# Antibody substitutions against ribosomal protein uL29

The target is large ribosomal subunit protein uL29 from Sus scrofa.

Target sequence: MAKIKARDLRGKKKEELLKQLEDLKVELSQLRVAKVTGGAASKLSKIRVVRKSIARVLTVINQTQKENLRKFYKGKKYKPLDLRPKKTRAMRRRLNKHEENLKTKKQQRKERLYPLRKFAVKA

Starting antibody Fv, with each chain numbered sequentially: VH: EVQLVQSGAEVKKPGSSVKVSCKASGGNFSDDFISWVRQAPGQGLEWMGVIDPKYGAYNYAQKFQGRVTITADESTSTAYMELSSLRSEDTAVYYCARLQDTDTGSYIDYWGQGTLVTVSS VL: NFMLTQPHSVSESPGKTVTISCTRSSGSIGEHYVQWYQQRPGSAPTTVIYEHSKRASGVPDRFSGSIDSSSNSASLTISGLKTEDEADYYCQSGDDVIPALVFGGGTKLTVL

Folding the sequences together gives this model.
Amino acid sequence: MAKIKARDLRGKKKEELLKQLEDLKVELSQLRVAKVTGGAASKLSKIRVVRKSIARVLTVINQTQKENLRKFYKGKKYKPLDLRPKKTRAMRRRLNKHEENLKTKKQQRKERLYPLRKFAVKA
Amino acid sequence: EVQLVQSGAEVKKPGSSVKVSCKASGGNFSDDFISWVRQAPGQGLEWMGVIDPKYGAYNYAQKFQGRVTITADESTSTAYMELSSLRSEDTAVYYCARLQDTDTGSYIDYWGQGTLVTVSS
Amino acid sequence: NFMLTQPHSVSESPGKTVTISCTRSSGSIGEHYVQWYQQRPGSAPTTVIYEHSKRASGVPDRFSGSIDSSSNSASLTISGLKTEDEADYYCQSGDDVIPALVFGGGTKLTVL
């Protein structure tokens, strides 16, 4: 079997990828049976190629699922954590403009009791 | 450790069928292969076939093509060998054996205790 | 396909060394791994050598396996022979053309 490239698998439907995955698993089983009955090392390279092809199909399946979830959550307010932009912890914990402008009850009480005078008065 | 425990001895008439079971414990039943080997009284070992329990690929010795069926049930960790159209020459001890699949090759690492099948009229 | 030919019997005294041969009728012995099995009377076989020369777990190092391409044969050698080594020994190999596990006819080892 020729080496399968990930780019050749992208764009296929999930059903096609799952069928291709099952076909590769059946092929691997047949190669392993031939290896264990023949005892020759020549089957090892072909087994390795098929195992790598299986891994590539699984990778494409996972990438396609992640891309579809990104499309589904496009423009939505609440996204799964693995789709949200990564910010540093400091950026996430920074006070927003509303929070920066809050005053404690102590500050509010102080400003009510001792308002700033705008005029000079000589008495 | 892996252990293969086979079903008990059977006495069969010519023309009938026998089905021998082989239950694996320890290890992972689905990762390796189950082979069947028989031994007629006073004779040597004779390979019958092999199965991949996970995906069902199998291979039978040419001598037994058409008469042997080897199956496996992952849920019970049990392999089966069924031999039909029995003749007196099929009187033998039937062994199941696990073929360990290694990176470089394979070998039988565990044998069942054997099941005597006697075919007589 | 092919046959594996073993002597019908061999015998030797305790403490000595015995070699059991296994000759392949066609195809190269070196292209298809050879296994060796021990079967004591009344017991299931056990594996002693796999992949030409590797010892199975628990097998003493006085058991060794080798191949010889010039005679197209494999050999099981048992040194320091003990009475408990008295058993039947089978070689086994495979074939790529018609995939099959093929056993030799077996060799009865007697320790006198």
């Amino acid at each position: 079997m020729a080496k399968i490239k990930a780019r050749d698998l992208r764009g296929k439907k999930k059903e096609e990828l799952l069928k291709q995955l099952e076909d590769l698993k059946v092929e691997l089983s047949q190669l392993r049976v031939a290896k264990v009955t023949g005892g020759a090392a020549s089957k090892l390279s072909k087994i390795r190629v098929v195992r790598k092809s299986i891994a590539r199909v699984l990778t494409v399946i996972n990438q396609t699922q992640k891309e579809n979830l990104r499309k589904f959550y496009k423009g939505k307010k609440y996204k799964p954590l693995d789709l949200r932009p990564k910010k540093t912890r400091a950026m996430r914990r920074r006070l927003n403009k509303h929070e920066e402008n809050l005053k404690t009850k102590k500050q509010q009480r102080k400003e009510r009791l001792y308002p700033l005078r705008k005029f000079a008065v000589k008495a | 450790e892996v252990q293969l425990v086979q079903s008990g001895a059977e006495v069969k008439k010519p023309g009938s069928s026998v089905k021998v079971s082989c239950k694996a414990s320890g290890g992972n039943f689905s990762d390796d292969f189950i082979s069947w080997v028989r031994q007629a009284p006073g004779q040597g070992l004779e390979w019958m076939g092999v199965i991949d329990p996970k995906y069902g690929a199998y291979n039978y010795a040419q001598k037994f093509q058409g008469r042997v069926t080897i199956t496996a049930d992952e849920s019970t960790s049990t392999a089966y060998m069924e031999l039909s159209s029995l003749r007196s020459e099929d009187t033998a001890v039937y062994y199941c054996a696990r073929l360990q699949d290694t990176d470089t090759g394979s070998y039988i690492d565990y044998w069942g205790q054997g099941t005597l099948v006697t075919v007589s009229s | 396909n092919f046959m594996l030919t073993q002597p019908h019997s061999v015998s030797e005294s305790p403490g000595k060394t015995v070699t059991i041969s296994c000759t392949r009728s066609s195809g190269s012995i070196g292209e298809h791994y050879v296994q060796w099995y021990q079967q004591r009377p009344g017991s299931a076989p056990t594996t002693v050598i796999y992949e030409h020369s590797k010892r199975a777990s628990g097998v003493p190092d006085r058991f060794s396996g080798s191949i010889d391409s010039s005679s197209n044969s494999a050999s099981l050698t048992i040194s320091g022979l003990k009475t408990e080594d008295e058993a039947d020994y089978y070689c086994q190999s495979g074939d790529d053309v018609i995939p099959a596990l093929v056993f030799g006819g077996g060799t009865k080892l007697t320790v006198l």

All structures here are computed models, and the binding outcomes drawn from them are predictions rather than measurements.

## Heavy CDR3 and neighboring loops

The first candidate changes heavy Asp101, which forms salt bridges with target Arg32 and Lys35, to Glu. As a result, predicted affinity is gained, and this candidate becomes the parent, the design on which further substitutions are made. Glu keeps both bridges and also rests against target Lys35 and Val36, while nearby backbone hydrogen bonds shift. Its extra methylene probably improves the fit without sacrificing charge.

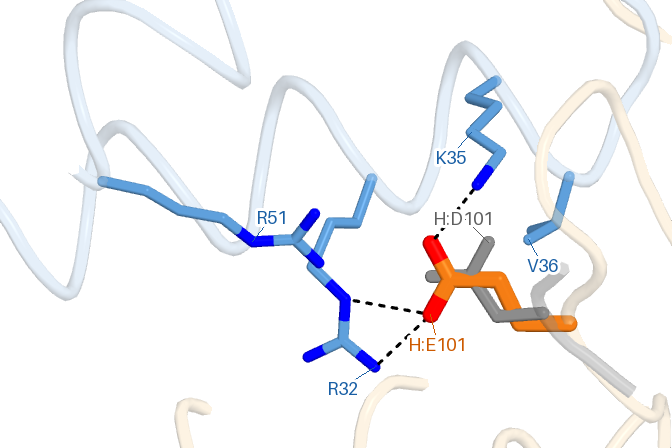
Heavy Asp101 (gray) to Glu (orange), with target Arg32, Lys35 and Val36 in blue. Dashes in these pictures mark polar contacts in a single prediction; the text goes by what most predictions agree on, which may be fewer bonds.

Next come heavy Glu101 to Ile, heavy Ser106 to Leu and light Asp96 to Trp. The glutamate holds those salt bridges, the serine hydrogen-bonds to the backbone of target Val36, and the aspartate touches target Ala40. If these substitutions are made, the binder is predicted to bind far worse, so the parent stays. No reliable pose emerges. Losing the charge and the hydroxyl could explain this, but the effects cannot be separated.

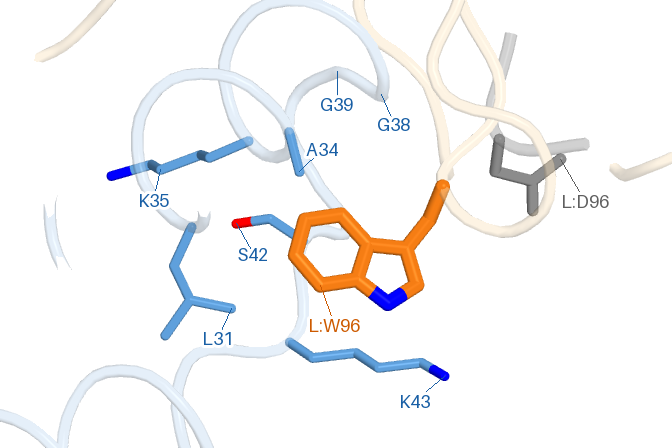
Light Asp96 to Trp, with target Gly38, Gly39, Ser42 and Lys43.

Another candidate combines heavy Tyr55 to His, heavy Asp103 to Glu and light His32 to Tyr. The original tyrosine lies against target Lys25 and Ser29, while the aspartate and histidine make backbone hydrogen bonds with target Lys35 and Gly38, respectively. Bearing these substitutions, the binder is predicted to bind less strongly and is set aside. Heavy Glu103 keeps its bond, but heavy His55 loses target Lys25 and light Tyr32 only grazes target Gly38. Either loss might outweigh the contacts gained elsewhere.

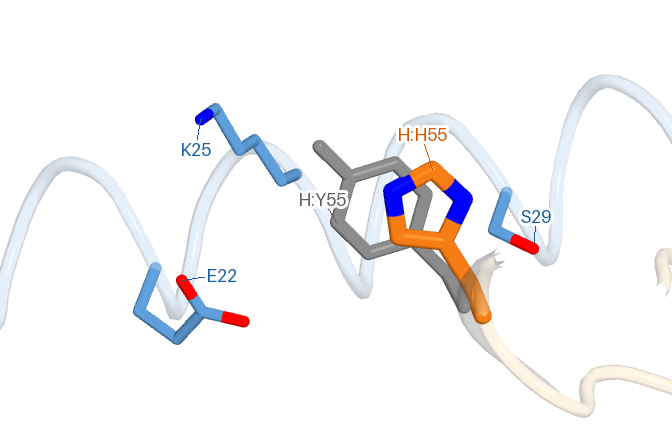
Heavy Tyr55 to His, with target Glu22, Lys25 and Ser29.

## The CDR3 loops at the end of the target helix

Light Leu101, which leans on target Thr37, changes to Thr. This probably makes no difference to modeled binding, and the parent stays. The threonine hydrogen-bonds to the backbone of target Thr37, but heavy Val50, heavy Asn59 and light Ala100 lose their contacts with that residue, suggesting an even trade.

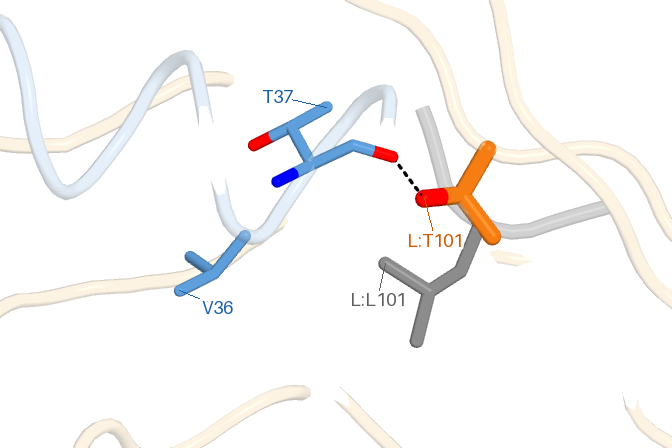
Light Leu101 to Thr, with target Val36 and Thr37.

Light Asp95 to Leu alters a residue that only brushes target Thr37 and Gly38. The substitution is expected to leave affinity intact and is not kept. Leucine also stays at the margin of the interface, where its chemistry likely counts for little.

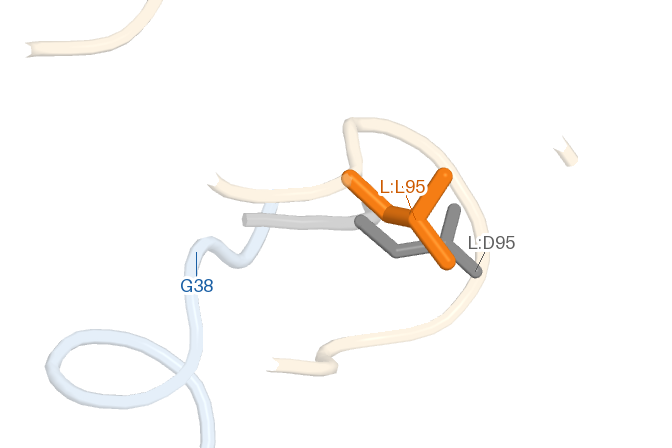
Light Asp95 to Leu, with target Gly38.

Heavy Asp103, with its backbone hydrogen bond to target Lys35, now changes to Glu alone. This seems to leave predicted affinity intact, and Asp is retained. The bond persists, apparently indifferent to side-chain length, so this substitution is an unlikely cause of the decline when it accompanies heavy His55 and light Tyr32.

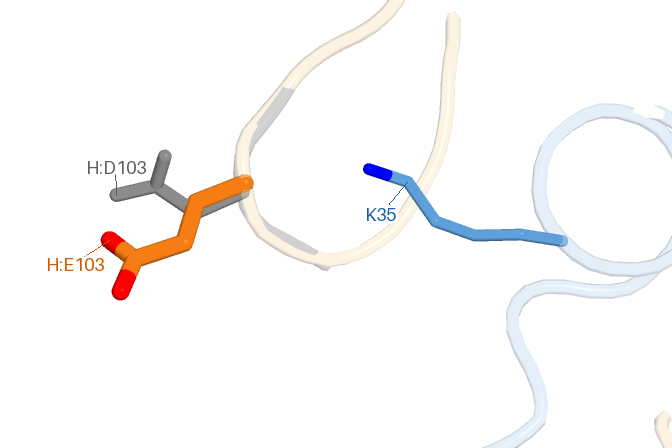
Heavy Asp103 to Glu, with target Lys35.

Heavy Glu101 to Trp replaces the acidic partner of target Arg32 and Lys35. As a result, a great deal of predicted affinity is lost, and Glu stays. The complex cannot be modeled with confidence. A bulky, neutral ring cannot form salt bridges, which supports the inference that this site needs an acid.

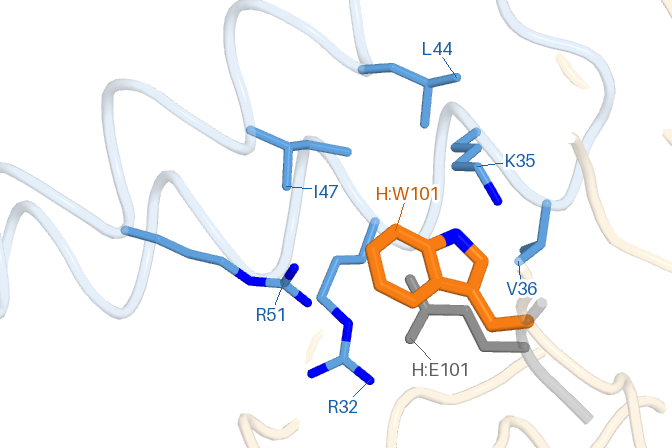
Heavy Glu101 to Trp, with target Arg32, Lys35, Val36 and Arg51.

Light Pro99, which sits against target Thr37, changes to Asp. If this substitution is made, the binder is predicted to bind slightly better, and it becomes the parent. The aspartate forms a salt bridge with target Lys43, touches Ala34 and makes a backbone hydrogen bond with Thr37. Heavy Asn59 and light Ala100 lose their bonds to that threonine, which may limit the benefit of the new charge pair.

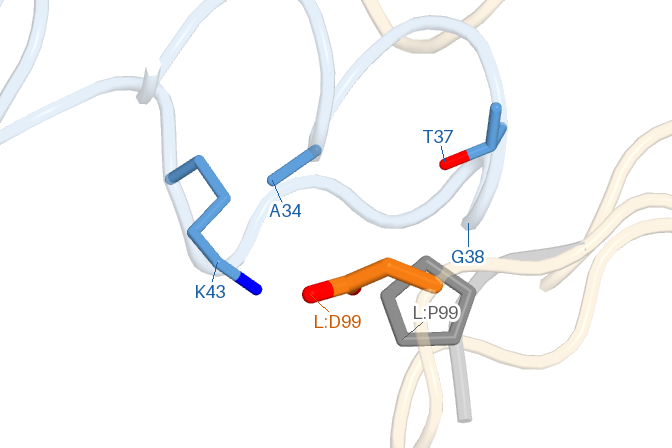
Light Pro99 to Asp, with target Ala34, Thr37 and Lys43.

The next candidate carries heavy Thr102 to Asp, heavy Ser106 to Leu and light Gly94 to Tyr. In the parent, the threonine and serine make backbone hydrogen bonds with target Lys35 and Val36, respectively, and the glycine skims target Thr37 and Gly38. Bearing these substitutions, the binder is predicted to bind far less strongly and is dropped. Its placement is too uncertain for contacts to explain why, although leucine again removes the serine hydroxyl.

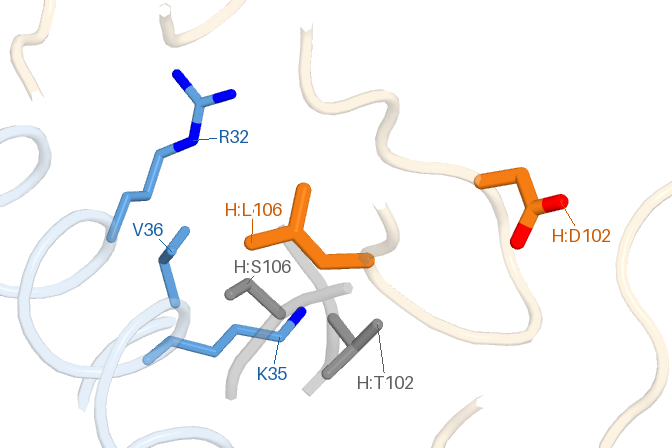
Heavy Ser106 to Leu and Thr102 to Asp, with the parent overlaid on the new pose beside target Arg32, Lys35 and Val36.

Heavy Gly105 to Val, heavy Ser106 to Asp and light Asp99 to Trp follow together. The glycine lies loosely beside target Lys35, Val36 and Gly39, the serine bonds to target Val36, and the aspartate pairs with target Lys43. The combination probably impairs binding severely, according to the prediction, and the parent stays. Again no dependable pose is found. Every candidate replacing heavy Ser106 fares badly, which suggests that it matters, though none changes it alone.

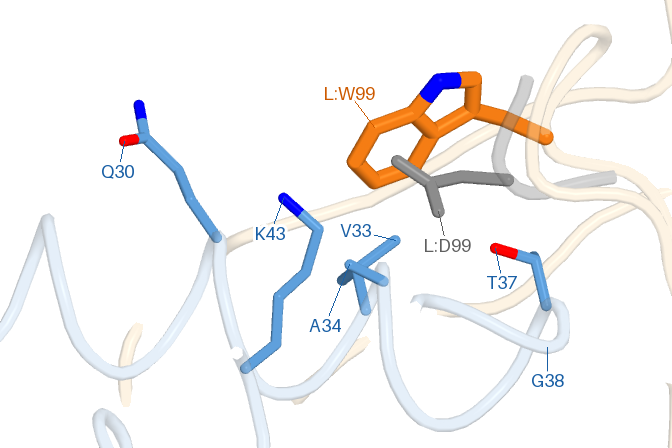
Light Asp99 to Trp, with target Ala34, Thr37 and Lys43.

## Heavy CDR2 and the CDR3 loops

Heavy Tyr55, lying along target Lys25 and Ser29, changes to Gln. This is expected to leave affinity intact, and Tyr is retained. Glutamine reaches both of the same residues, so an aromatic ring appears unnecessary for these contacts.

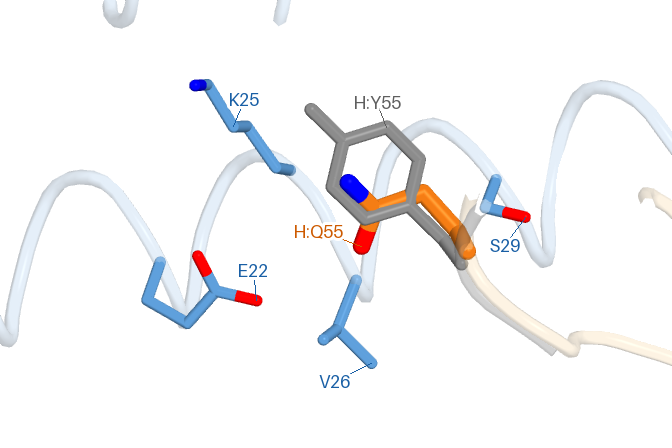
Heavy Tyr55 to Gln, with target Lys25, Val26 and Ser29.

Heavy Asp52 to Leu comes with heavy Tyr58 to Thr and light Gly94 to Asn. The aspartate hydrogen-bonds to target Ser29, the tyrosine grazes target Val33, and the glycine scarcely meets target Thr37 and Gly38. The set seems to enhance predicted affinity slightly, and all three substitutions pass into the parent. Heavy Leu52 rests on target Ser29, heavy Thr58 stays peripheral, and light Asn94 fits against target Thr37 and Gly38, bonding to the threonine's backbone. Heavy Asp31 also gains a salt bridge to target Arg32, and heavy Asn59 recovers its bond. Closer packing may help, but no single substitution can take the credit.

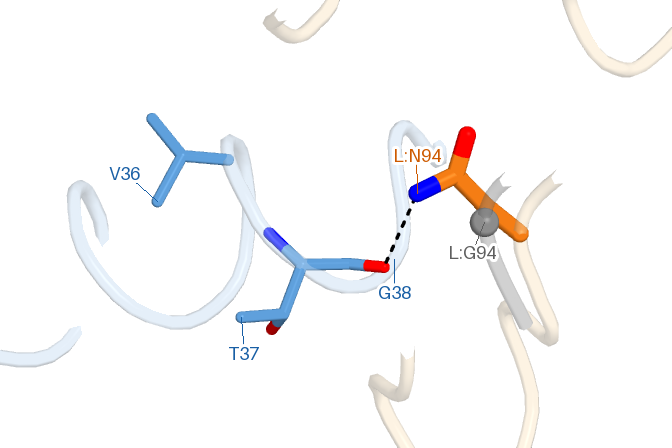
Light Gly94 to Asn, with target Val36, Thr37 and Gly38.

The following candidate has heavy Leu52 to Gln, heavy Thr104 to His and light Ala100 to Ser. The leucine contacts target Ser29, the threonine brushes target Lys35, Gly39 and Leu44, and the alanine shares a main-chain hydrogen bond with target Thr37. As a result of these substitutions, predicted affinity is neither gained nor lost, and the parent stays. Heavy Gln52 hydrogen-bonds to target Ser29, heavy His104 makes a main-chain bond with target Ala40, and light Ser100 keeps the existing bond. These positions may be tolerant, or their effects may cancel.

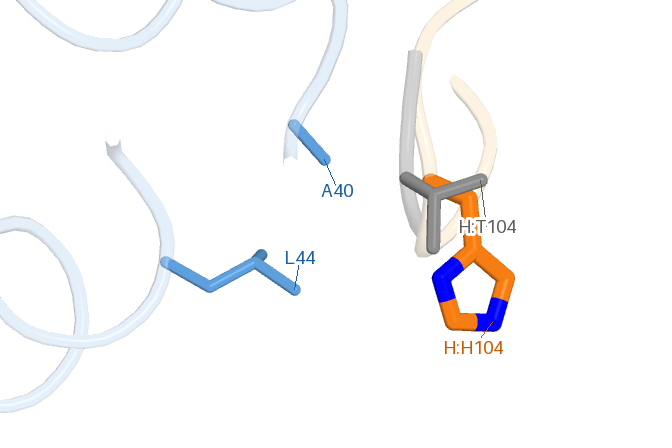
Heavy Thr104 to His, with target Ala40 and Leu44.

Heavy Gly105, in faint contact with target Lys35, Val36 and Gly39, changes to Glu. If this substitution is made, the binder is expected to bind slightly better, and it becomes the parent. The glutamate itself only skims target Lys35 and Val36. Light His32 gains a bond to the backbone of target Gly38 and a contact with Gly39, while light Asn94 and Asp99 lose some contacts. Added negative charge near a basic surface may help, but the contacts give no clear explanation.

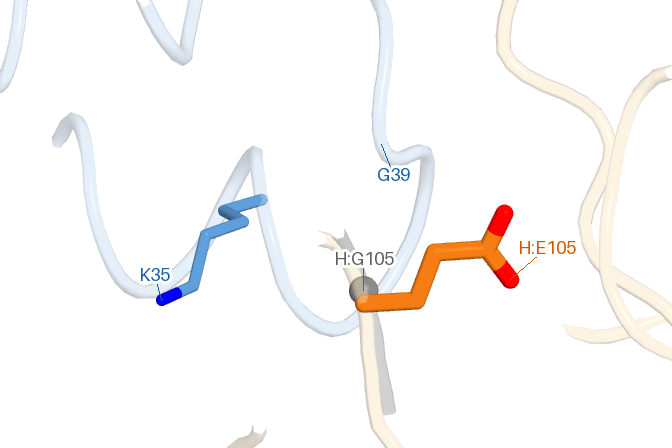
Heavy Gly105 to Glu, with target Lys35 and Gly39.

## Along the target helix to its tip

Heavy Tyr55 to His is now made alone. In this parent, the tyrosine hydrogen-bonds to target Glu22 and lies over Lys25, Val26 and Ser29. Bearing the substitution, the binder has essentially unchanged predicted strength, and Tyr stays. Histidine preserves these contacts and adds a bond to target Ser29. With both heavy substitutions of the third candidate neutral on their own, suspicion falls on light His32 to Tyr, although the parent here differs.

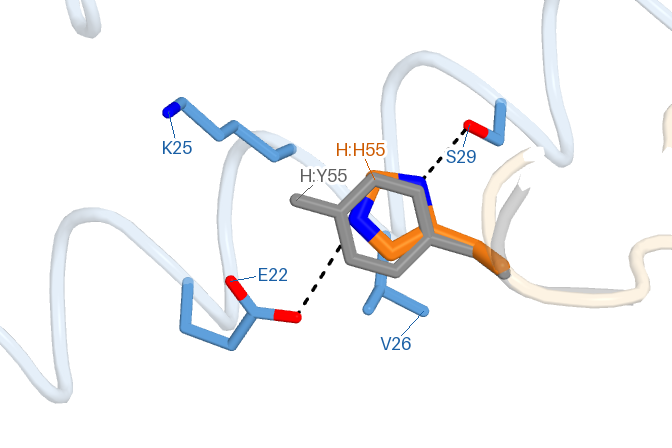
Heavy Tyr55 to His, with target Glu22, Lys25, Val26 and Ser29.

Heavy Phe33 in CDR1, which covers target Arg32, Val33 and Val36, changes to Val. This probably impairs modeled binding, and Phe is retained. Of those partners, the valine reaches only target Val36. Heavy Leu52 and Ala57 pick up the others, but apparently cannot replace the broad face of the ring.

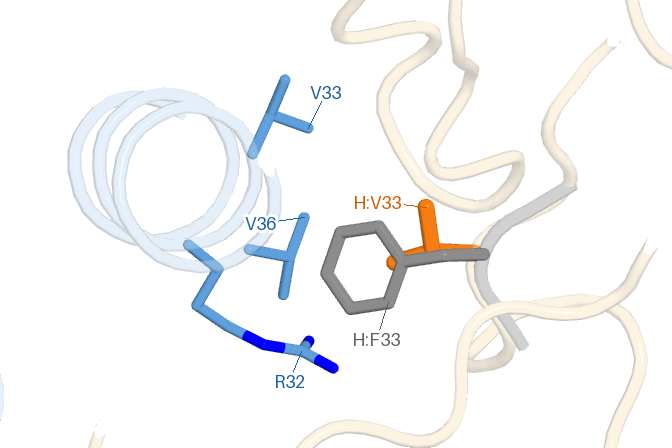
Heavy Phe33 to Val, with target Arg32, Val33 and Val36.

Light Asn94, nestled against target Thr37 and Gly38, changes to Gln. This is expected to leave affinity intact, and Asn stays. The longer amide still touches target Thr37 and bonds to the backbone of Val36, but light His32, Asp96 and Asp99 give up contacts, plausibly offsetting the gain.

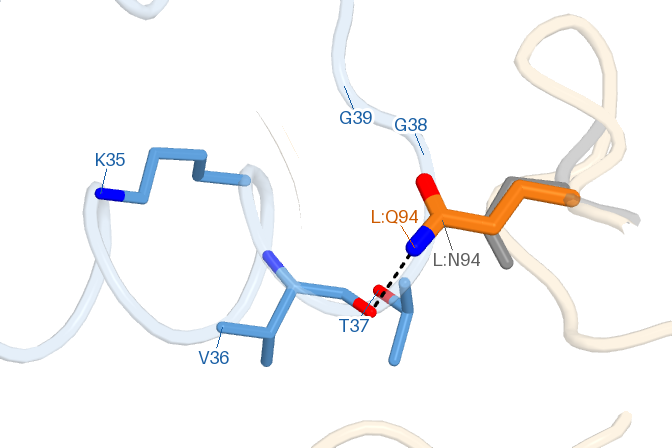
Light Asn94 to Gln, with target Val36, Thr37 and Gly38.

## The whole interface

The best design carries heavy Asp52 to Leu, Tyr58 to Thr, Asp101 to Glu and Gly105 to Glu, with light Gly94 to Asn and Pro99 to Asp. It is predicted to bind far better than the start, and its interface is modeled with moderate confidence.

Final sequence: VH: EVQLVQSGAEVKKPGSSVKVSCKASGGNFSDDFISWVRQAPGQGLEWMGVILPKYGATNYAQKFQGRVTITADESTSTAYMELSSLRSEDTAVYYCARLQETDTESYIDYWGQGTLVTVSS VL: NFMLTQPHSVSESPGKTVTISCTRSSGSIGEHYVQWYQQRPGSAPTTVIYEHSKRASGVPDRFSGSIDSSSNSASLTISGLKTEDEADYYCQSNDDVIDALVFGGGTKLTVL

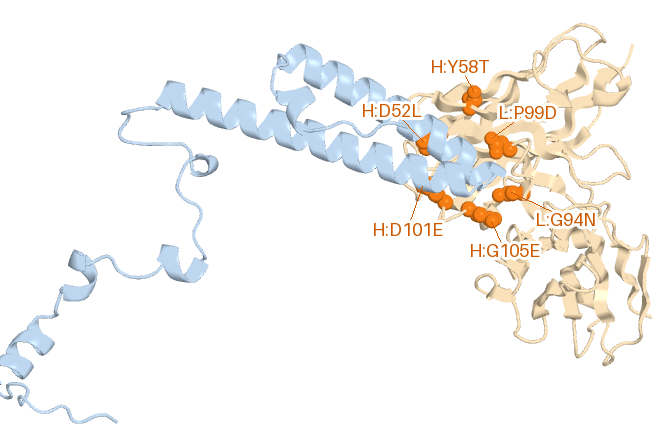
The final complex, with the target pale blue, the binder pale orange and side chains that differ from the start as orange spheres.

The predictions favor acids facing the target's basic residues. The clearest case is heavy position 101, where Glu pairs with target Arg32 and Lys35 and outperforms Asp. Light Asp99, opposite target Lys43, and heavy Glu105 bring smaller gains. The models also favor a broad hydrophobic side chain, heavy Phe33, over target Val33 and Val36. Less directly, they support polar residues that can bond to the backbone at the helix end, particularly heavy Ser106 and light His32.

Heavy position 55 accepts Tyr, His or Gln, and light position 94 accepts Asn or Gln, so an added hydrogen bond need not raise predicted affinity. The changes to avoid are a hydrophobic replacement for heavy Glu101, a small side chain in place of heavy Phe33 and, with less certainty, the loss of heavy Ser106 or light His32.